Student: What is the target?

Tutor: An Erwinia protein annotated as an antibiotic biosynthesis monooxygenase. Its site spans helices, loops and a short stretch of strand. All structures and binding effects here are computed, not measured.

Student: The target sequence is: MSDKNIRIVAKFISAAGKADELKKVLSAGIKPARAEEGCLHYDLYRSVEDGNVFLFHETWKDAQSVDIHGGQPHTTRSNPGVISYQGQKF

The starting antibody Fv, numbered sequentially along each chain, is: VH: EVQLQESGTELVKPGASVKISCKASGYSFAIYYYHWVKQRPEQGLEWIGYIFLVLGQTKYNEKFKVKATLTADQSSSTAYMQLNSLTSEDSAVYFCKRTAFFETYDEYWGQGTTLTVSS VL: DIELTQSPSSLSASLGGKVTITCKASQDIRKHLGWYQHKPGKGPRLLIHYADRLVPGIPSRFRGSGSGRDYSFSISNLEGGDIATYYCLQEYRGETFGGGTKLEIK

Computed backbone of the complex, before any changes:
């Protein structure tokens, strides 16, 4: 039961001309997130169809690990205006 | 050190508009959220909205959606709030607040701008 | 919009004592709740973030707890410098302040 992994997908769309600044900001969170014990994957993608669109794809060991991450200084979960989705793999 | 310098105290007549400013010192203006907060003694603190340039976002508390317009100028590192159709209910202290994309507890507040609306 | 019901609206307590303030959200806010101290003539100061995390530099006699819709904040070993108005703030969907709690120390 508690051994089910949690997947998170978070999407970001930069304003015109801001994609490189957004990439730098989002990239700064990768190493700290990957260093958390409960983090299995934490990857940033940029859309090949639209260079303004970015996506985090995250895999966390369990719900407790997601909660611990939500309290960290490098989390996107606490940012105002960020939309993310959580789920379990089926 | 980050400092947020707000425009000075305003005395205005009902029906007018006012634009108050929040100038940020430091670097990387576009990657921070700039919020506005209203303070009245009887109503406490009320969040008005934020602007976040890197995502092109402006968000408003529904209560203020018609009253306030948030803009920003990256070249001068300044956030603005325009208040329209002023009434005595708009008399308040207005704070700007900067929050970071990461380390969201790392926030800074301006000194407050006192707005008085009287005939 | 998310509503925050903060209780009580005012408190009176003795030096060295302890006070507790509560904040109830109209919906689950997933611990996206902060606690602020506000003194006249100054900007608000963030004390607690993510319901129970102490902001660096804030004394540990300030404490937060809670999840879901129900949150608490306490101050132990009250000092004269704690005279202020305290607010909860949700940041799950936009931001909403609670109504505030004025703390007096006799």
């Amino acid at each position: 039961m508690s051994d089910k992994n949690i997947r998170i997908v978070a999407k970001f769309i930069s304003a015109a001309g801001k994609a490189d600044e957004l990439k730098k900001v989002l990239s700064a969170g990768i190493k700290p997130a990957r260093a958390e014990e409960g983090c299995l994957h934490y990857d940033l993608y940029r859309s090949v169809e639209d260079g303004n669109v970015f996506l985090f794809h995250e895999t966390w060991k369990d719900a407790q690990s997601v909660d611990i991450h939500g309290g960290q200084p490098h989390t996107t979960r606490s940012n105002p205006g960020v939309i993310s989705y959580q789920g379990q793999k089926f | 050190e980050v400092q947020l310098q707000e425009s000075g105290t305003e005395l205005v007549k009902p029906g007018a508009s006012v634009k108050i400013s929040c100038k940020a010192s430091g670097y990387s203006f576009a990657i921070y959220y700039y919020h506005w907060v209203k303070q009245r003694p009887e109503q406490g603190l009320e969040w008005i909205g934020y602007i976040f340039l890197v995502l092109g976002q402006t968000k408003y508390n529904e209560k203020f959606k018609v009253k306030a317009t948030l803009t920003a100028d990256q070249s001068s590192s300044t956030a603005y709030m325009q208040l329209n159709s002023l009434t005595s209910e708009d008399s308040a202290v207005y704070f700007c607040k900067r929050t970071a994309f990461f380390e969201t507890y790392d926030e800074y507040w301006g000194q407050g701008t006192t707005l008085t609306v009287s005939s | 919009d998310i509503e925050l019901t903060q209780s009580p609206s005012s408190l009176s307590a003795s030096l060295g004592g302890k006070v507790t303030i509560t904040c109830k959200a109209s919906q689950d806010i997933r611990k996206h709740l902060g606690w602020y101290q506000h003194k006249p003539g100054k900007g608000p100061r963030l004390l607690i973030h993510y319901a129970d995390r102490l902001v660096p530099g804030i004394p540990s006699r300030f404490r937060g707890s809670g999840s879901g819709r129900d949150y608490s904040f306490s101050i132990s070993n009250l000092e004269g410098g704690d005279i202020a108005t305290y607010y909860c703030l949700q940041e799950y969907r936009g931001e909403t302040f609670g109504g505030g709690t004025k703390l007096e120390i006799k």

Gain, loss or no change from arginine in place of heavy-chain Tyr50, valine in place of heavy-chain Leu53 and leucine in place of light-chain Arg53?

Tutor: A predicted loss. In CDR-H2, Tyr50 rests on the target's Pro80, whereas arginine forms a salt bridge with Glu49 in a different pose. Both position 53 residues lose their faint contacts. The new charge pair apparently cannot compensate.

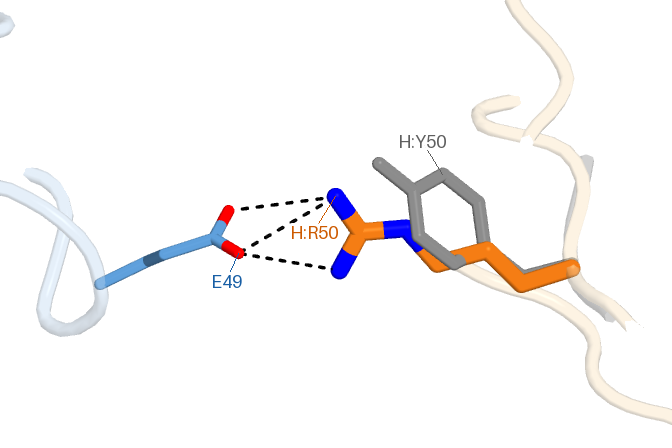
Heavy-chain Arg50 with target Glu49; in close-ups, old side chains are gray, new ones orange and target residues blue. Here and below, any dashes link polar atoms that lie close in one sampled model; the text follows the consensus of the predictions, so the two can differ.

Student: Keep, cut or indifferent: methionine in place of heavy-chain Val54, tryptophan in place of Leu55 and lysine in place of Glu103?

Tutor: Cut; predicted binding worsens sharply, with no reliable pose. Val54 and Leu55 in CDR-H2 ordinarily nestle against the target's Leu22, with Leu55 also reaching Phe12. Larger side chains may crowd that hydrophobic patch, though the charge reversal in CDR-H3 could matter too.

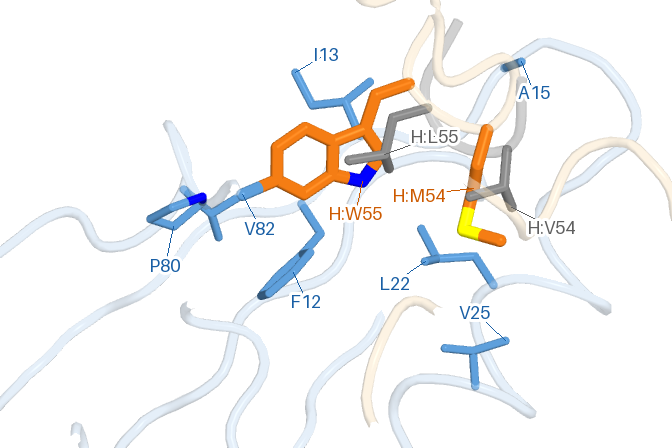
Heavy-chain Met54 and Trp55 with target Phe12, Ala15 and Leu22.

Student: Do serine in place of heavy-chain Phe101 and tryptophan in place of Glu103 weaken the interaction?

Tutor: Yes, greatly, in the prediction, and no dependable pose emerges. Phe101 in CDR-H3 lies against the target's Val25, Leu26, Thr76 and Asn79, a surface small, polar serine probably cannot cover. Glu103 bonds to the target's Pro73 through its backbone, so tryptophan's effect is unclear.

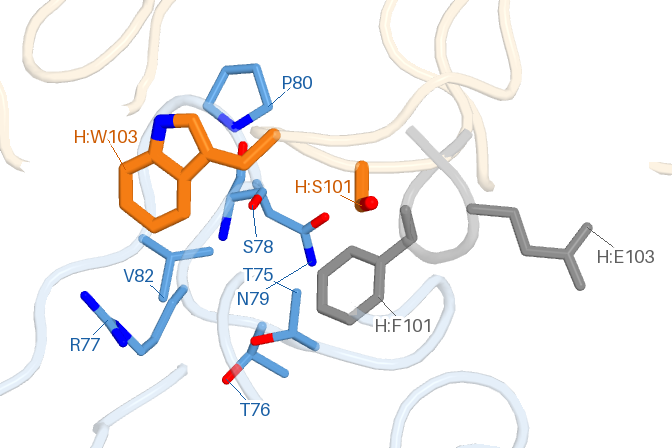
Heavy-chain Ser101 and Trp103 with target Thr76, Arg77 and Asn79.

Student: Quick check on phenylalanine in place of heavy-chain Leu53 and serine in place of Phe101: gain, loss or wash?

Tutor: A large predicted loss, again without a trustworthy pose. Leu53 only grazes the target's Ala15 and Lys18. Serine recurs from the previous mutant, so I suspect the missing ring, although neither mutant isolates it.

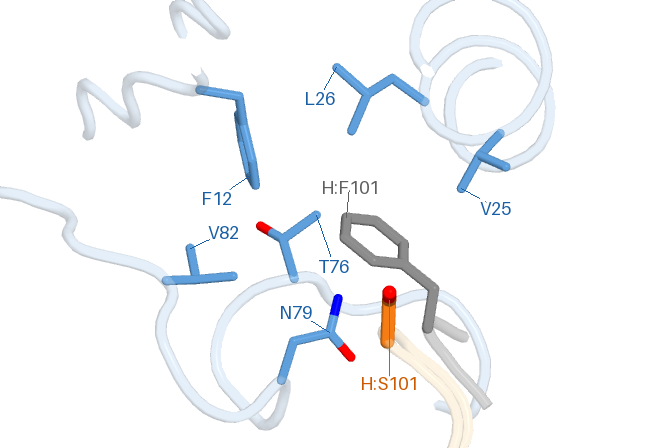
Heavy-chain Ser101 with target Val25, Leu26 and Thr76.

Student: Is binding enhanced by leucine in place of heavy-chain Tyr50 and phenylalanine in place of Tyr105?

Tutor: Yes, predicted binding is enhanced, and both swaps carry forward. Leucine lies against the target's Arg77 instead of Pro80, and the backbone of heavy-chain Ala100 gains a hydrogen bond to that arginine. The smaller side chain may give Arg77 room. Position 105 in CDR-H3 makes no lasting contact either way, though an indirect effect is possible.

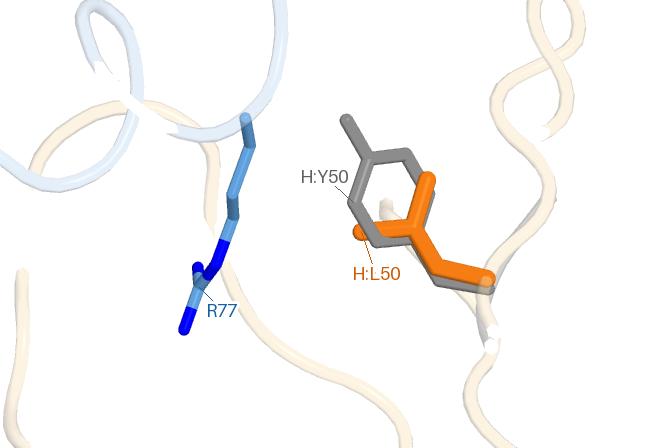
Heavy-chain Leu50 with target Arg77.

Student: With leucine in place of heavy-chain Ile31 and aspartate in place of Thr104, is it worse than the best design so far?

Tutor: No, predicted binding is about the same, and neither swap is kept. In CDR-H1, leucine extends isoleucine's contact with the target's Val25 to Glu21 and Lys24. Position 104 still touches the target's Pro73. Heavy-chain Gln74 loses its hydrogen bond to the target's Glu21, perhaps offsetting the wider contact.

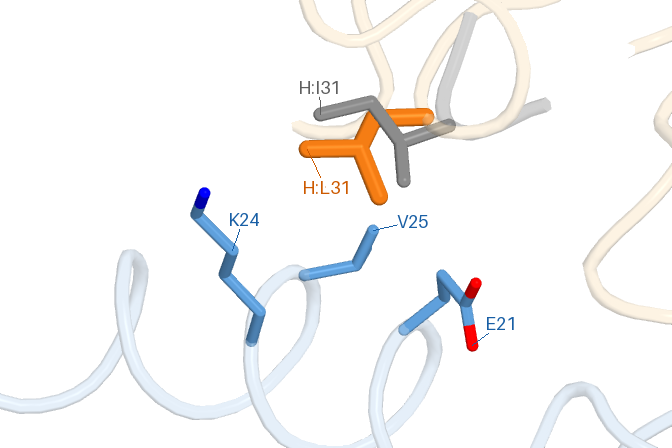
Heavy-chain Leu31 with target Glu21, Lys24 and Val25.

Student: Gain, loss or no change from leucine in place of heavy-chain Ala30, glycine in place of Leu50 and threonine in place of Leu55?

Tutor: A large predicted loss, leaving the pose uncertain. Glycine removes the side chain that meets the target's Arg77, and threonine offers less hydrophobic surface to Phe12 and Leu22. Ala30 in CDR-H1 only brushes the target, so the shortened leucines seem likelier causes.

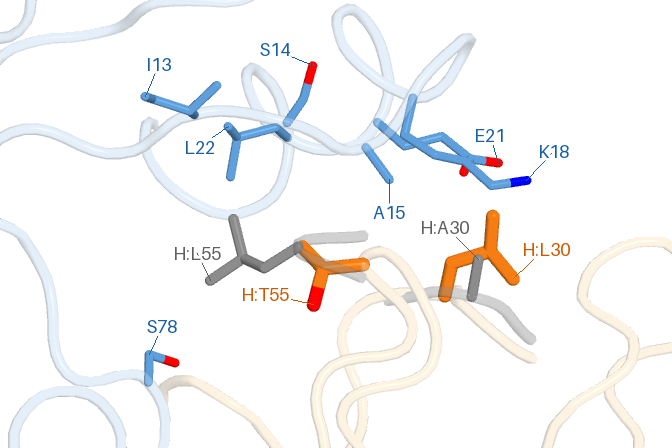
Heavy-chain Thr55 and Leu30 with target Lys18, Glu21 and Leu22.

Student: Your call on tryptophan in place of heavy-chain Tyr33 and glutamate in place of Leu55: keep, cut or indifferent?

Tutor: Cut; modelled binding falls steeply, with no credible pose. Tyr33 in CDR-H1 leans on the target's Arg77 and hydrogen-bonds to Ser78, where tryptophan may be too bulky. Glutamate would put a charge against the target's nonpolar Phe12 and Leu22, which is usually costly.

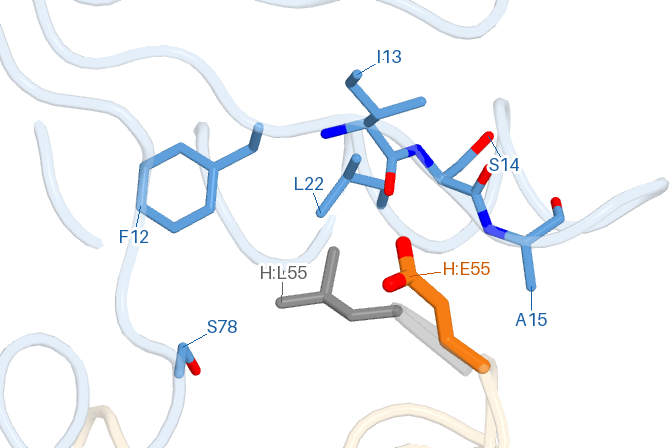
Heavy-chain Glu55 with target Phe12 and Leu22.

Student: Do asparagine in place of heavy-chain Tyr33, arginine in place of Lys59 and glycine in place of Thr104 weaken the interaction?

Tutor: Yes, it is predicted to weaken. Asparagine loses the target's Arg77 and Ser78, and glycine loses Pro73. In CDR-H2, Lys59 hydrogen-bonds to the target's backbone at Thr76 and Arg77, while arginine merely skims Ser78 to Pro80. All three swaps shed contacts, so they may share the cost.

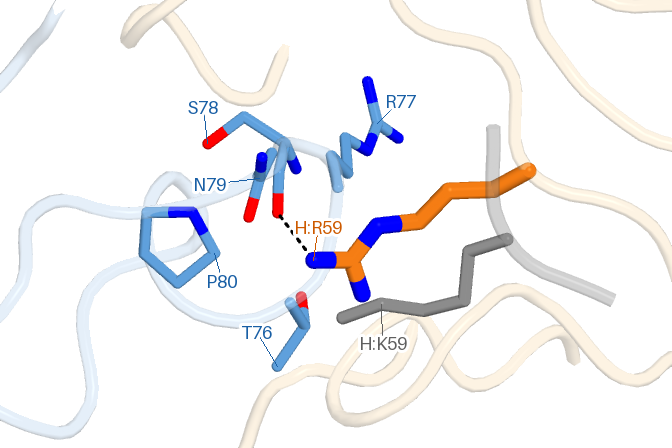
Heavy-chain Arg59 with target residues Thr76 to Pro80.

Student: Gain, loss or wash from asparagine in place of heavy-chain Phe101 and tyrosine in place of Phe102?

Tutor: A predicted loss. Asparagine keeps the target's Val25 and meets Thr76, but gives up Phe12, Leu26 and the backbone bond to His74. Tyrosine keeps His74 but loses Leu26 and Gly29. Despite new contacts elsewhere, this patch seems to prefer nonpolar rings from CDR-H3.

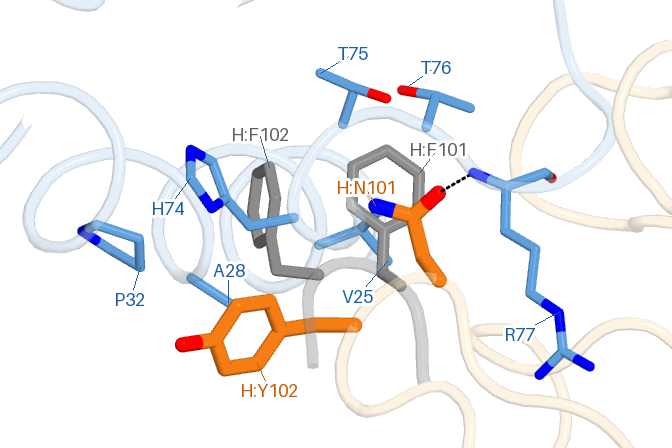
Heavy-chain Asn101 and Tyr102 with target Val25, His74 and Thr76.

Student: Is binding enhanced by proline in place of heavy-chain Phe102 and arginine in place of light-chain Glu91?

Tutor: No, predicted binding is greatly diminished, and the pose is unresolved. Glu91 in CDR-L3 forms a salt bridge with the target's Arg77, which another arginine would be expected to repel. Proline removes the aromatic ring beside the target's His74 and may distort CDR-H3.

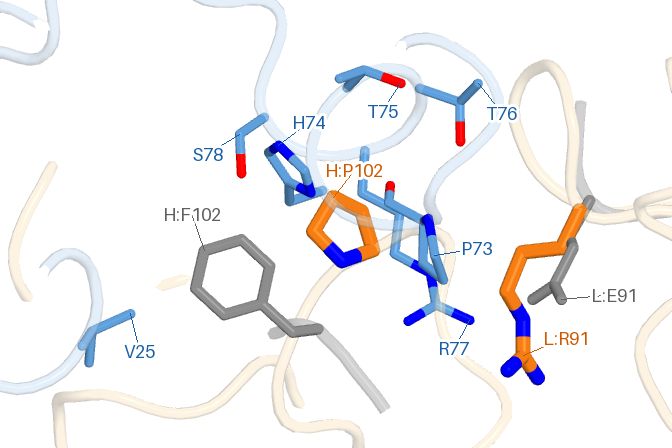
Heavy-chain Pro102 and light-chain Arg91 with target His74, Thr76 and Arg77.

Student: Is it a worse binder with proline in place of heavy-chain Phe52, methionine in place of heavy-chain Leu55 and asparagine in place of light-chain Tyr92?

Tutor: Yes, far worse by prediction, with no convincing pose. Both rings make only glancing contact, so their contacts explain little. Proline may bend CDR-H2, or methionine may fit the target's Phe12 and Leu22 less snugly than branched leucine.

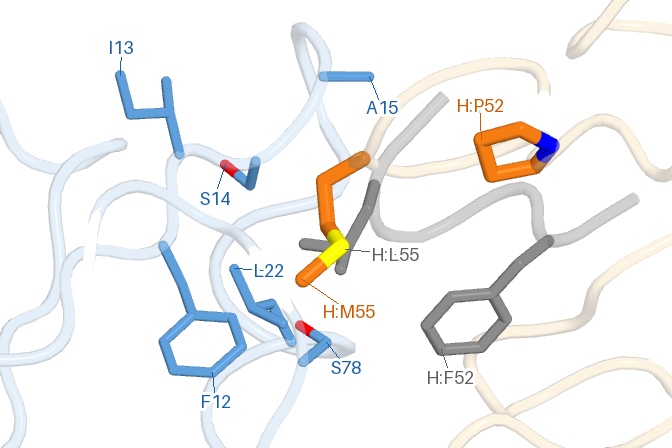
Heavy-chain Pro52 and Met55 with target Phe12, Leu22 and Ser78.

Student: Gain, loss or no change from isoleucine in place of heavy-chain Leu50, valine in place of Phe52 and threonine in place of Gln57?

Tutor: A predicted loss. Threonine moves Gln57's hydrogen bond from the target's Ser78 backbone to that of Pro80, which isoleucine and valine only graze. Position 50 no longer meets the target's Arg77, and the bonds from heavy-chain Ala100 to Arg77 and Gln74 to Glu21 disappear. A looser hold on that arginine may contribute.

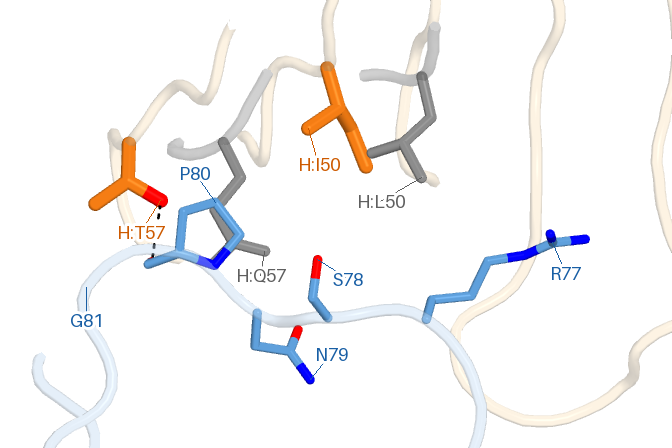
Heavy-chain Ile50 and Thr57 with target Arg77, Ser78 and Pro80.

Student: Keep, cut or indifferent: serine in place of heavy-chain Ala30, leucine in place of Ile31 and phenylalanine in place of Tyr33?

Tutor: Keep all three; predicted binding improves, making this the best design so far. Serine settles against the target's Lys18, and leucine trades Val25 for Glu21 and Lys24. Phenylalanine gives up the hydrogen bond to the target's Ser78 but keeps Arg77 and adds Val82 and Ile83, which plausibly suit a ring without a hydroxyl.

The pose shifts: heavy-chain Leu55 reaches the target's Ile83 and Gln57 bonds to the Ser84 backbone, while Phe101 leaves Phe12 and Leu26. No single swap can be credited.

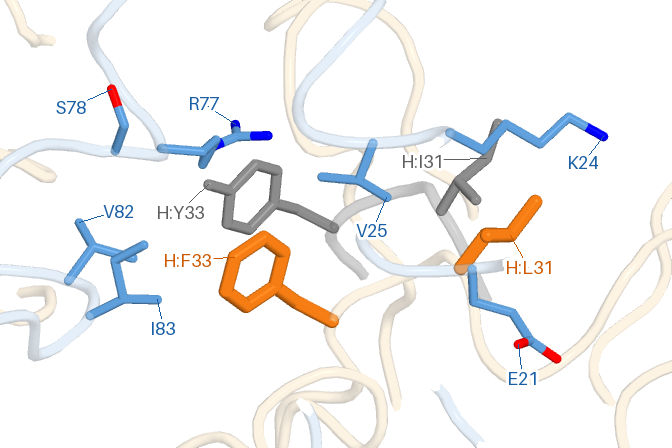
Heavy-chain Leu31 and Phe33 with target Glu21, Lys24, Arg77, Val82 and Ile83.

Student: Do tyrosine in place of heavy-chain Leu50, aspartate in place of heavy-chain Ala100 and threonine in place of light-chain Glu91 weaken the interaction?

Tutor: Yes, severely, in the prediction. The target's Arg77 loses its salt bridge with Glu91, its backbone bond from Ala100 and its contact with heavy-chain Phe33 as the pose shifts. Aspartate supplies no replacement, and tyrosine only brushes the target's Pro80. Dismantling the arginine's surroundings probably explains much of the drop.

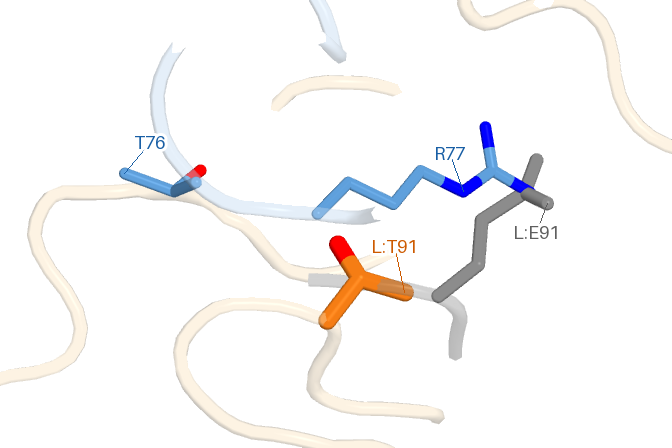
Light-chain Thr91 with target Thr76 and Arg77.

Student: Which design is best overall?

Tutor: The one with heavy-chain Ser30, Leu31, Phe33, Leu50 and Phe105, predicted to bind far better than the start: VH: EVQLQESGTELVKPGASVKISCKASGYSFSLYFYHWVKQRPEQGLEWIGLIFLVLGQTKYNEKFKVKATLTADQSSSTAYMQLNSLTSEDSAVYFCKRTAFFETFDEYWGQGTTLTVSS VL: DIELTQSPSSLSASLGGKVTITCKASQDIRKHLGWYQHKPGKGPRLLIHYADRLVPGIPSRFRGSGSGRDYSFSISNLEGGDIATYYCLQEYRGETFGGGTKLEIK

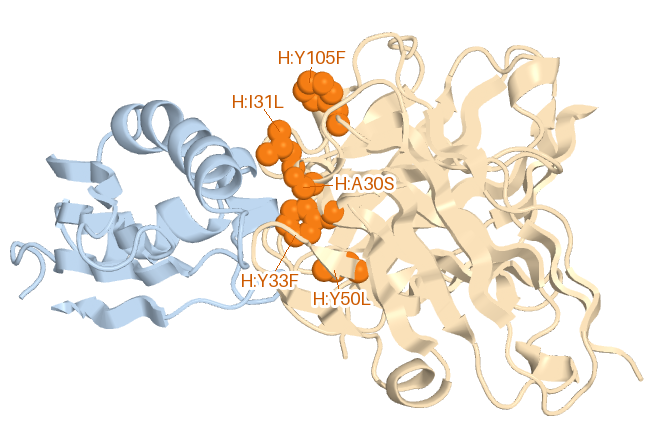
The final complex, with the target pale blue, the binder pale orange and side chains that differ from the start as orange spheres.

Student: What does this target want from a binder?

Tutor: The predictions favor surrounding the target's Arg77 with an acid at light-chain 91, a ring at heavy-chain 33 and a backbone hydrogen bond from heavy-chain Ala100. Leucine is the favored residue at heavy-chain 50, though its final contact is faint.

They also favor nonpolar coverage: heavy-chain Val54 and Leu55 over the target's patch around Leu22, Phe101 and Phe102 against Val25 and its surroundings, and Phe33 against Val82 and Ile83. At the edge, heavy-chain Ser30 and Leu31 meet the target's Lys18, Glu21 and Lys24.

They disfavor replacing heavy-chain Leu55, putting polar residues at heavy-chain 101, adding prolines to these loops and removing the light-chain acid. Because every mutant combines swaps, each preference remains an inference.